User: The target is a thioredoxin domain-containing protein from Aeropyrum, or one domain of it.

Target sequence: METKVPGPGSQHGIYVYNPEDGGWRLHRVDGGALDPKELGDGVVVVYFDNALCPACRLQDRYWLEVVSKYSGDSRVKFVVVLCDWFSQNCSSKAAAESFNHYRIGASPTIAVFAVKNGEVVYKEYLEGVRPSNIIQLYIDRALKAYTS

Starting minibinder: SERLRLEVIREFNRLFQEIAKRIDEFYENFVKKNVGSPEKRERIKKILDEFKRRIMDLFEEVLERILEILQ

Folding the sequences together gives this model.
């Protein structure tokens, strides 16, 4: 379990934030791409994170601010998909397939999903380094879609 | 301007990738061929890993300052 954002030196894979201990738990390394529905109903915020990406190191700070802000809201789940560099340099099939499946072409990228009654009802992508208030705006929009 | 910010990010990421690759090639193609002691190889590898980490930190700092200008 990682207490800082998974990054350089971390095992590649799909991580889920655990608000109970404030850390990142390795969810899986193998299998297919992340399915936003596999974590149940709610808002799922996915950070496509490359360990060898300086821009991702800058994004980590804003990411953690947002994670902290929503850590008490059980409707919001935070996911990090970690490779060294997209599917081209990745030791996790699950993470590599996730980069490919969602056609992630920029680093960093954050995807925001809302899942309601087992269906994705909101989907947006944020490419590049985004400050916390922008990420929060999209989470709040996804929450509105989820609770409509 | 958002397109310009994305292009700057892509160029900085690419530049770091090139530098990291060249540092790795120095280890693989020079250090491993010319330094026979495994202990000395490991010590050099650690220095080069620290070098890459410090370069990434510098890239992060510079990128933040450039993006602040471009916002």
């Amino acid at each position: 379990m990682e207490t800082k954002v998974p990054g350089p030196g971390s095992q590649h894979g799909i991580y889920v934030y655990n608000p109970e201990d404030g850390g990142w738990r390795l969810h899986r390394v193998d299998g297919g791409a992340l399915d936003p529905k596999e974590l149940g109903d709610g808002v799922v915020v996915v950070y496509f994170d490359n360990a060898l990406c300086p821009a991702c190191r800058l994004q980590d700070r804003y990411w953690l601010e947002v994670v902290s802000k929503y850590s008490g809201d059980s409707r919001v789940k935070f996911v990090v998909v970690l490779c060294d560099w997209f599917s081209q340099n990745c030791s996790s099939k699950a993470a590599a397939e996730s980069f490919n499946h969602y056609r992630i072409g920029a680093s960093p990228t954050i995807a925001v999903f809302a899942v309601k009654n087992g269906e994705v009802v909101y989907k947006e992508y944020l490419e590049g380094v985004r400050p916390s208030n922008i990420i929060q705006l999209y989470i709040d929009r996804a929450l509105k879609a989820y609770t409509s | 301007s958002e397109r310009l910010r994305l292009e700057v990010i892509r160029e900085f990421n690419r530049l770091f990738q090139e530098i990291a690759k060249r540092i790795d090639e120095f280890y693989e193609n020079f250090v491993k061929k010319n330094v026979g002691s495994p202990e000395k190889r490991e010590r050099i590898k650690k220095i080069l890993d620290e070098f890459k980490r410090r370069i990434m930190d510098l890239f992060e700092e510079v990128l933040e300052r450039i993006l602040e200008i471009l916002q």

Where is the site?

Advisor: It centres on target L52, C53, P54 and A55. Binder helix 1 crosses this stretch and reaches target W85, S107 and E127 through R130, while helix 2 extends to target R57, L58 and R61. All structures and binding outcomes here are computer predictions, with nothing measured.

User: What do the binder replacements Q17→Y and P38→K do? Q17 hydrogen-bonds to the target's L52 backbone and touches its W85; P38 makes no lasting contact.

Advisor: Computed binding goes up. Y17 gives up the hydrogen bond and rests against target L52 and W85, while binder N13 adds contact with target C53 and P54. An aromatic ring plausibly suits those nonpolar neighbours, though K38, still off the interface, could contribute. Both replacements carry forward.

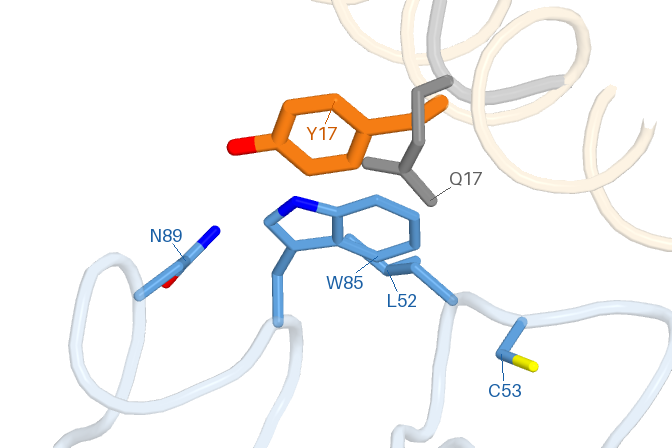
Q17→Y near target L52 and W85, with the old side chain gray, the new one orange and target residues blue. In every panel, a dashed line is a polar contact in that particular model; the text goes by what most predictions agree on, which may be fewer bonds.

User: And R14→Q with L67→F? R14 grazes target W85, and L67 meets target V129.

Advisor: Predicted binding is much weaker than for the best design so far. Q14 still grazes W85 and F67 adds target L58, but binder N13 loses target P54. The bulky ring may shift the binder.

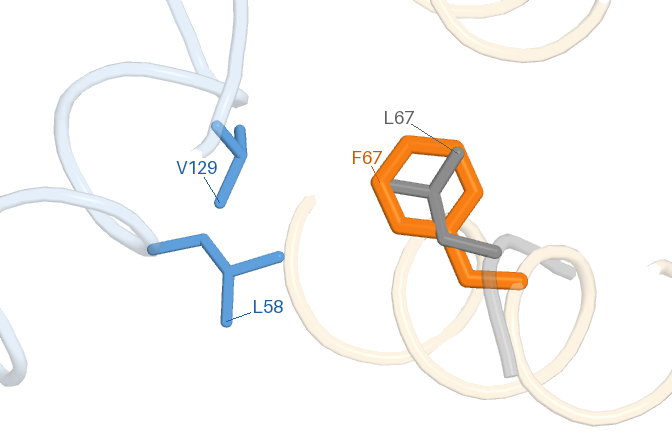
L67→F beside target L58 and V129.

User: What about L6→R and R14→N? L6 lies against target E127, and R14 brushes target W85.

Advisor: Computed binding holds about level, so neither is kept. R6 leaves E127 and sits near the like charge of target R130, while N14 still brushes W85. Both positions seem to have some latitude.

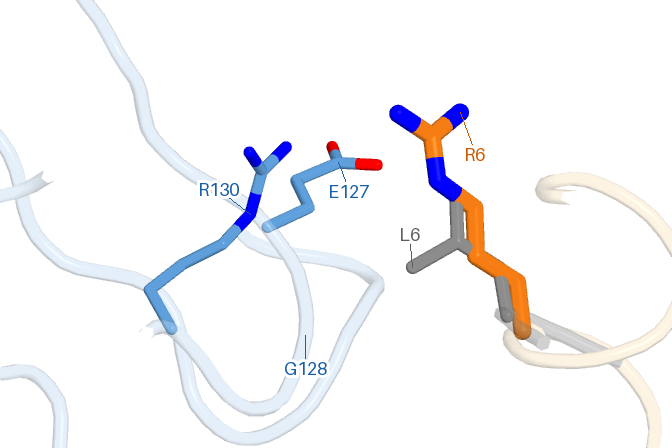
L6→R with target E127, G128 and R130.

User: Suppose a mutant has I9→T, N13→Y, F16→V and M56→L. I9 touches target G128 and V129. N13 hydrogen-bonds to the target backbone at A55 and S107, amid C53, P54 and W85. F16 and M56 share target L52 and P54, with M56 also reaching C53 and R57.

Advisor: Computed binding drops sharply, and no reliable bound arrangement emerges. Tyrosine may not fit where asparagine does, but so much changes that the cause is unclear.

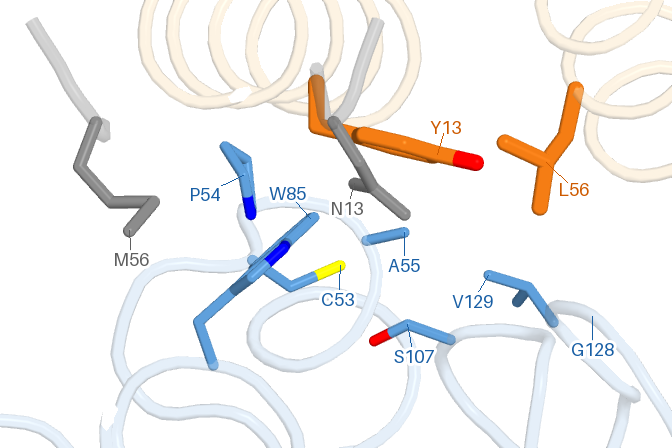
N13→Y and M56→L around target C53, P54, A55 and S107.

User: What if N13→L comes with F59→L? N13 bonds to the target backbone, and F59 covers target P54.

Advisor: This mutant has far weaker predicted binding and an uncertain placement. Leucine is close to asparagine in size, but its side chain cannot hydrogen-bond. Losing the ring at 59 may also matter.

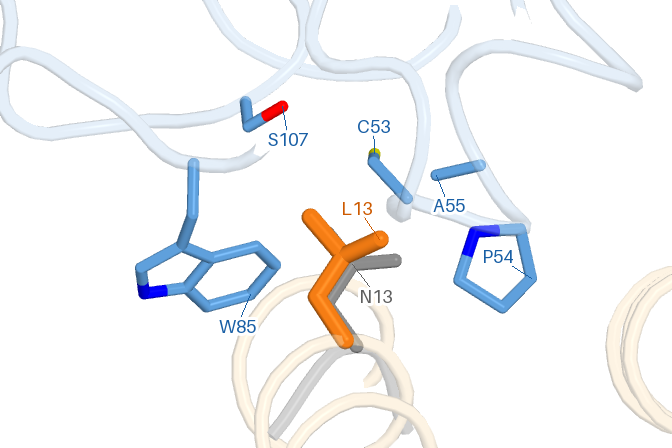
N13→L, overlaid on the earlier design's pose, near target A55, W85 and S107.

User: How about E2→Q, L15→E, Y17→Q and E60→V? E2 forms a salt bridge with target R130, and L15 is off the interface. Y17 meets target L52 and W85; E60 touches target R57 and L58 and pairs with R61.

Advisor: Computed binding goes down a long way. The salt bridges vanish, though V60 adds target P54. Q17 recovers its original hydrogen bond, and binder N13 loses target C53 and P54. That reversal suggests tyrosine at 17 helps seat N13.

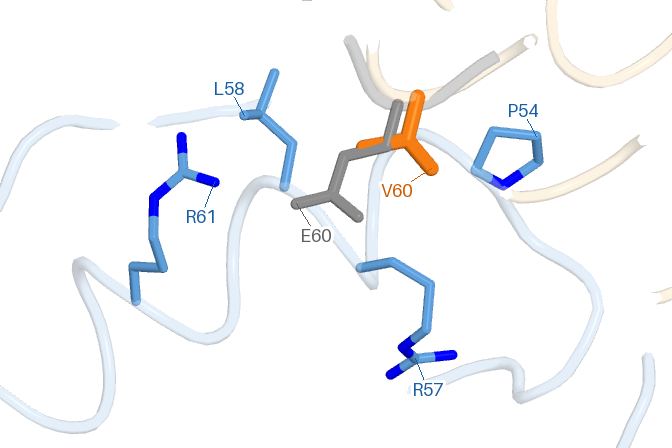
E60→V among target P54, R57, L58 and R61.

User: Take I9→M, F16→L, E60→K and E64→F. I9 contacts target G128 and V129, F16 target L52 and P54, and both glutamates target L58 and R61.

Advisor: Predicted binding is far weaker, with no dependable pose. Lysine near the target's arginines could be repelled, and leucine may cover P54 less well than a ring, but neither is tested alone.

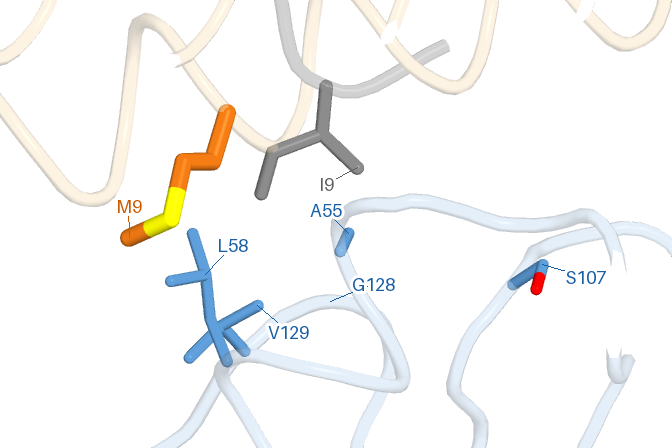
I9→M near target A55, G128 and V129.

User: What happens with M56→Q and E60→T? M56 lies along target L52, C53, P54 and R57; E60 meets target R57, L58 and R61.

Advisor: Predicted binding is stronger. Q56 hydrogen-bonds to the target backbone at A51 and C53, and T60 to that of P54, though the R61 salt bridge goes. Neutral polar side chains appear to suit this exposed backbone. The pair joins the best design so far, sharing the credit.

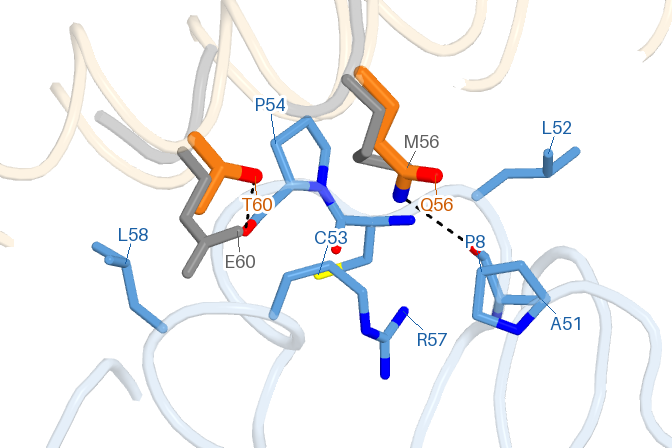
M56→Q and E60→T beside target A51, C53, P54 and R57.

User: And I9→Q, F16→Y, K21→L and R43→E? I9 sits against target G128 and V129, and F16 against target L52 and P54. K21 and R43 have no stable target contact.

Advisor: Up goes computed binding, and all four are kept. Q9 retains isoleucine's contacts, adds target A55 and hydrogen-bonds to the target's V129 backbone, a plausible source of the gain. Y16 keeps the same partners, L21 skims target N89, and E43 stays clear. Binder Q56 loses its bond to target C53.

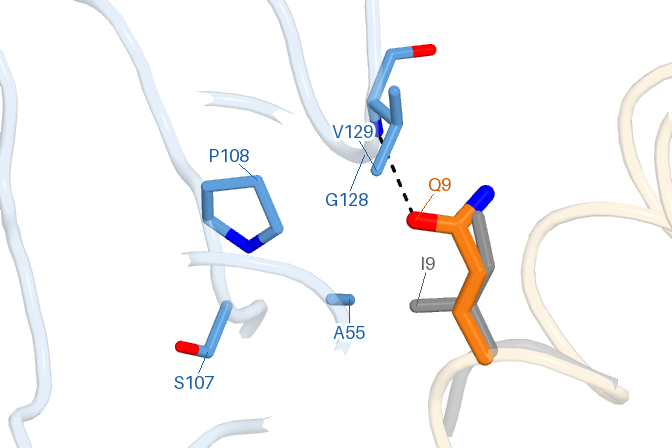
I9→Q with target A55, G128 and V129.

User: What of Q56→E with L67→I? Q56 bonds to the target's A51 backbone and touches its P54 and R57. L67 now only brushes target L58.

Advisor: Computed binding falls steeply, even though E56 forms a salt bridge with target R57. Its backbone bond moves from A51 to C53, binder L6 loses target E127, and I67 still brushes L58. Unlike glutamine, charged glutamate cannot donate a hydrogen bond, which may explain the loss.

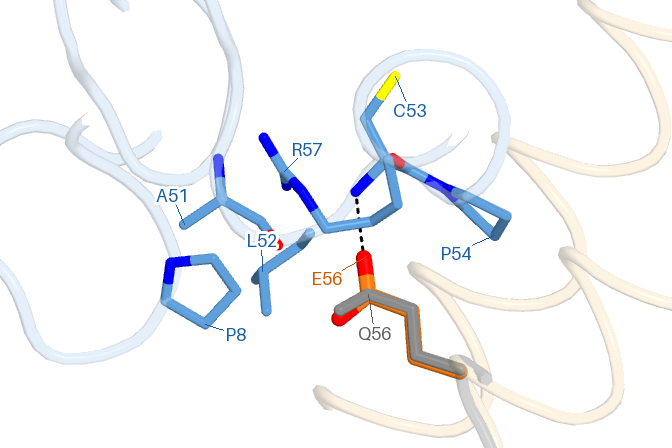
Q56→E near target A51, C53 and R57.

User: Consider E2→L, R5→E, E64→R and L67→I. E2 pairs with target R130, and E64 with target R61 beside L58. R5 is off the interface, and L67 grazes target L58.

Advisor: Predicted binding is essentially unchanged, and the mutant is set aside. Those salt bridges disappear while R64 keeps touching L58, so they seem dispensable. I67 is tolerated here, pointing to E56 as the previous mutant's likelier problem.

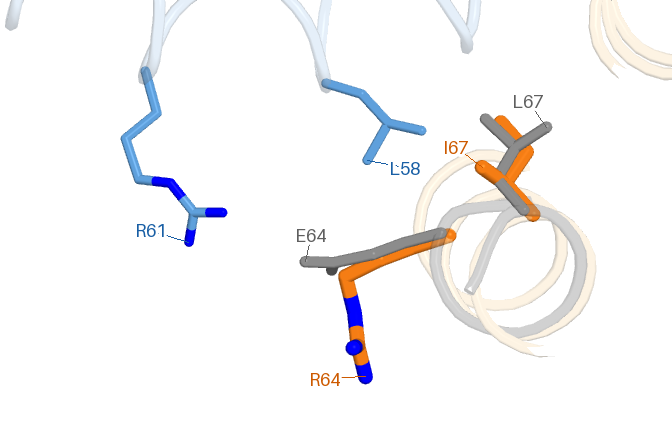
E64→R and L67→I with target L58 and R61.

User: How does a mutant with F12→I, N13→H, L63→D and E64→D fare? F12 skims target P54, N13 bonds to target A55 and S107, L63 touches A55, and E64 meets target L58 and R61.

Advisor: Its predicted binding is much weaker, and its position cannot be trusted. Histidine may miss asparagine's bonding geometry, and aspartate at 63 would put charge against a nonpolar surface.

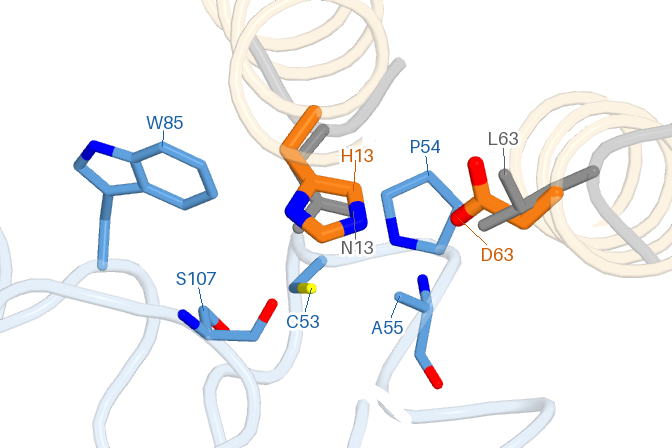
N13→H and L63→D around target P54, A55 and S107.

User: What about N13→L with Y17→M? Both old residues touch target W85, with N13 also bonding to the target backbone and Y17 meeting target L52.

Advisor: Computed binding plunges, leaving no credible pose. Leucine at 13 has now accompanied large losses with different companions, which suggests the backbone bonds matter, although methionine may also be a poor substitute for the ring.

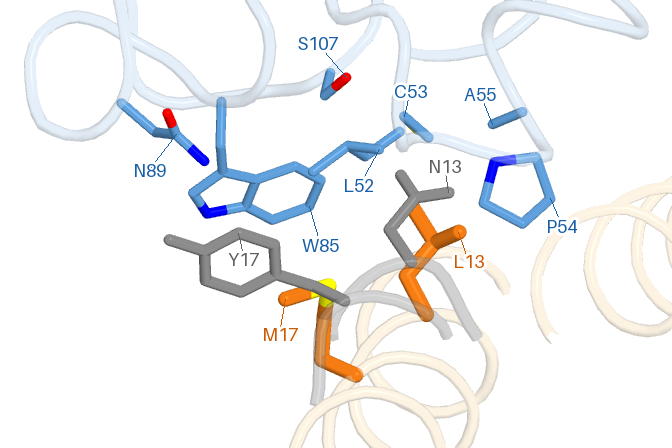
N13→L and Y17→M near target L52, A55, W85 and S107.

User: And F12→E with Y17→G? F12 has slight contact with target P54, while Y17 leans on target L52 and W85.

Advisor: Predicted binding weakens greatly. G17 makes no lasting contact, and E12 still only skims P54. Glycine removes the ring and tends to destabilize helices, while glutamate could disturb the binder's own packing.

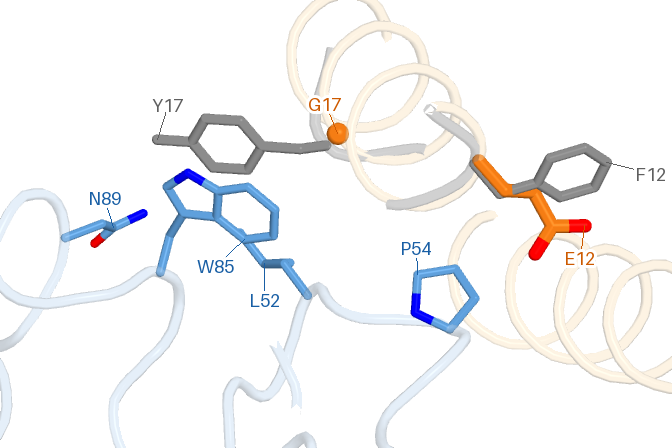
Y17→G and F12→E with target L52, P54 and W85.

User: What comes of Y16→F and E64→G? Y16 covers target L52 and P54; E64 touches target L58 and pairs with R61.

Advisor: There is little change in computed binding, so the best design so far stands. F16 keeps the same partners, and G64 only grazes L58. The hydroxyl at 16 seems optional, as does the salt bridge at 64.

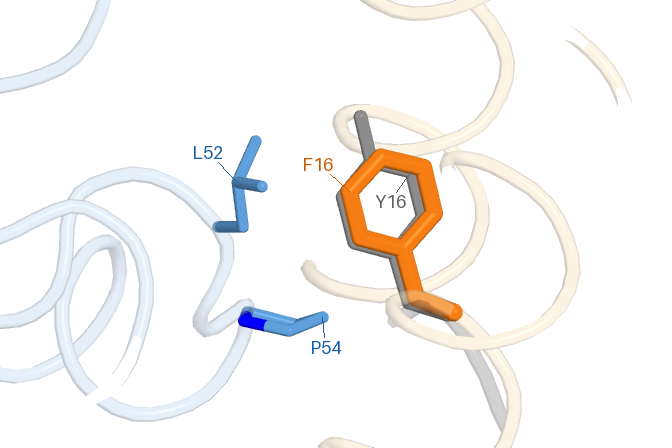
Y16→F against target L52 and P54.

User: How about L6→K and F59→Y? L6 touches target E127, and F59 target P54.

Advisor: Computed binding goes down. Both keep those contacts, but K6 nears positive target R130, and binder Q9 and T60 lose packing against target G128 and P54, respectively. Since arginine at 6 was tolerated, the added hydroxyl at 59 may be the greater difficulty.

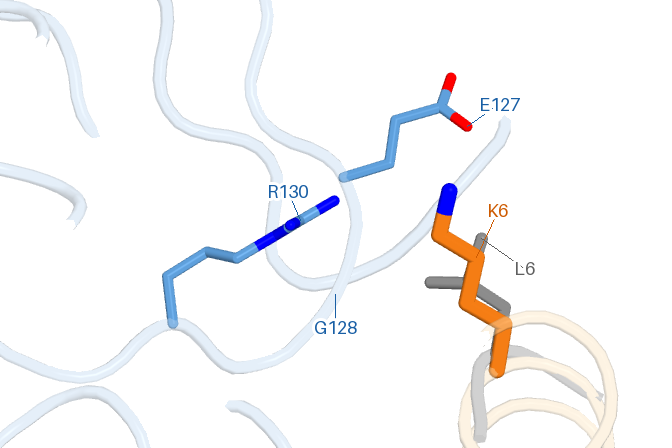
L6→K with target E127, G128 and R130.

User: What do Q9→I and Q56→A do? Q9 bonds to the target's V129 backbone beside A55 and G128. Q56 bonds to its A51 backbone beside P54 and R57.

Advisor: Predicted binding is far weaker. I9 touches only target V129, A56 hardly reaches target P54, and binder N13 and T60 also lose packing there. The glutamines' backbone bonds probably help hold both helices in place, though their shares cannot be separated.

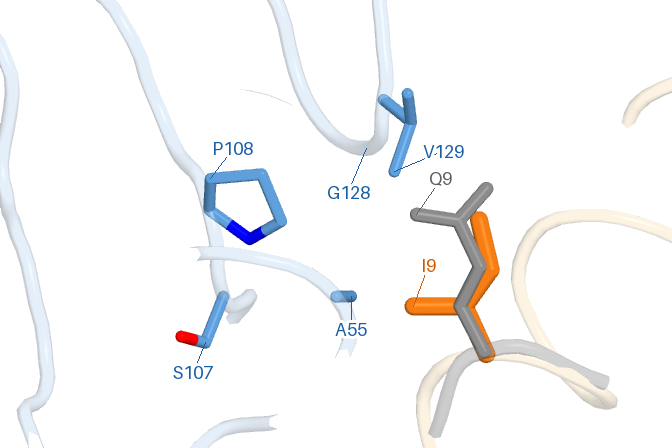
Q9→I near target A55, G128 and V129.

User: And E2→Q with A20→M? E2 pairs with target R130, and A20 just reaches target L52.

Advisor: Computed binding takes a large fall. Q2 only brushes R130. M20 presses against L52, while binder Q56 and T60 lose their bonds to the target backbone. Leucine at 2 was tolerated without the salt bridge, so the likelier cause is methionine's bulk displacing the binder.

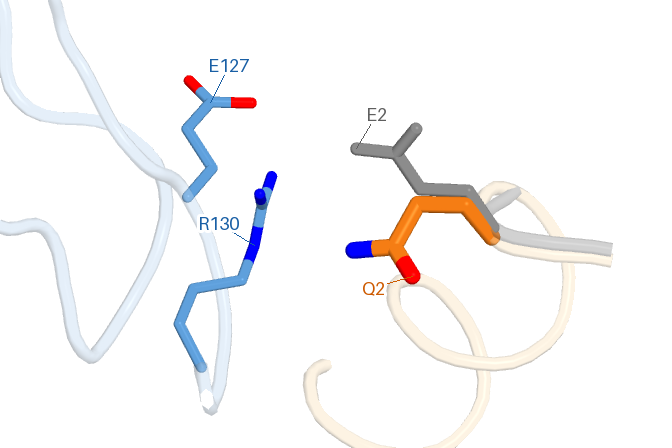
E2→Q beside target E127 and R130.

User: What about N13→R and E64→A? N13 bonds to the target backbone at A55 and S107, and E64 meets target L58 and R61.

Advisor: Predicted binding is much weaker. R13 reaches target F86 and bonds to the G105 backbone, giving up asparagine's bonds, while A64 still touches L58. Position 64 accepted arginine and glycine, so the long side chain at 13 is the probable cause.

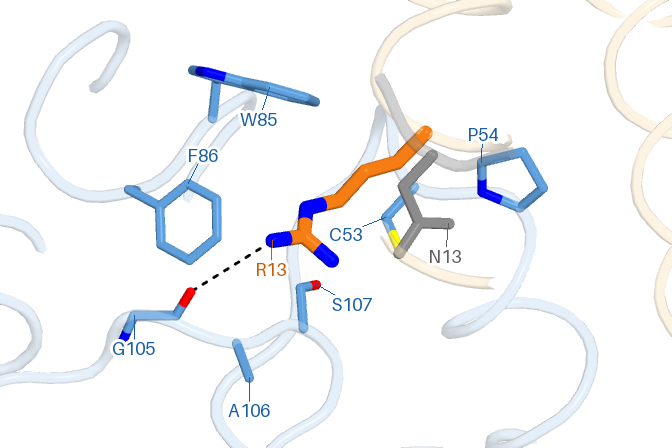
N13→R among target C53, W85, F86, G105 and S107.

User: Which design is best overall?

Advisor: The one carrying I9→Q, F16→Y, Q17→Y, K21→L, P38→K, R43→E, M56→Q and E60→T. Its predicted binding is far stronger than the starting design's, with a confidently modelled interface.

Final sequence: SERLRLEVQREFNRLYYEIALRIDEFYENFVKKNVGSKEKREEIKKILDEFKRRIQDLFTEVLERILEILQ

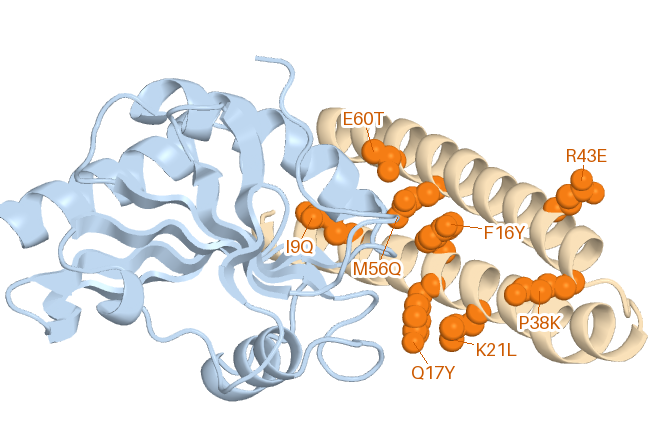
The final complex, with the target pale blue, the binder pale orange and side chains that differ from the start as orange spheres.

User: So what does this target want from a binder?

Advisor: The predictions favor neutral polar side chains that hydrogen-bond to the target's backbone: binder N13 to A55 and S107, Q9 to V129, Q56 to A51, and T60 to P54. Every mutant replacing N13 has far weaker computed binding, though each carries other replacements too.

Around those bonds they favor nonpolar cover: tyrosine at binder 17 against target L52 and W85, phenylalanine or tyrosine at 16 and phenylalanine at 59 over target P54, and leucine at 63 against target A55.

The salt bridges from binder 2 and 64 appear optional. The predictions lean against charge at 56, glycine at 17, and extra bulk at 20 or 67, even when the replacement adds a contact.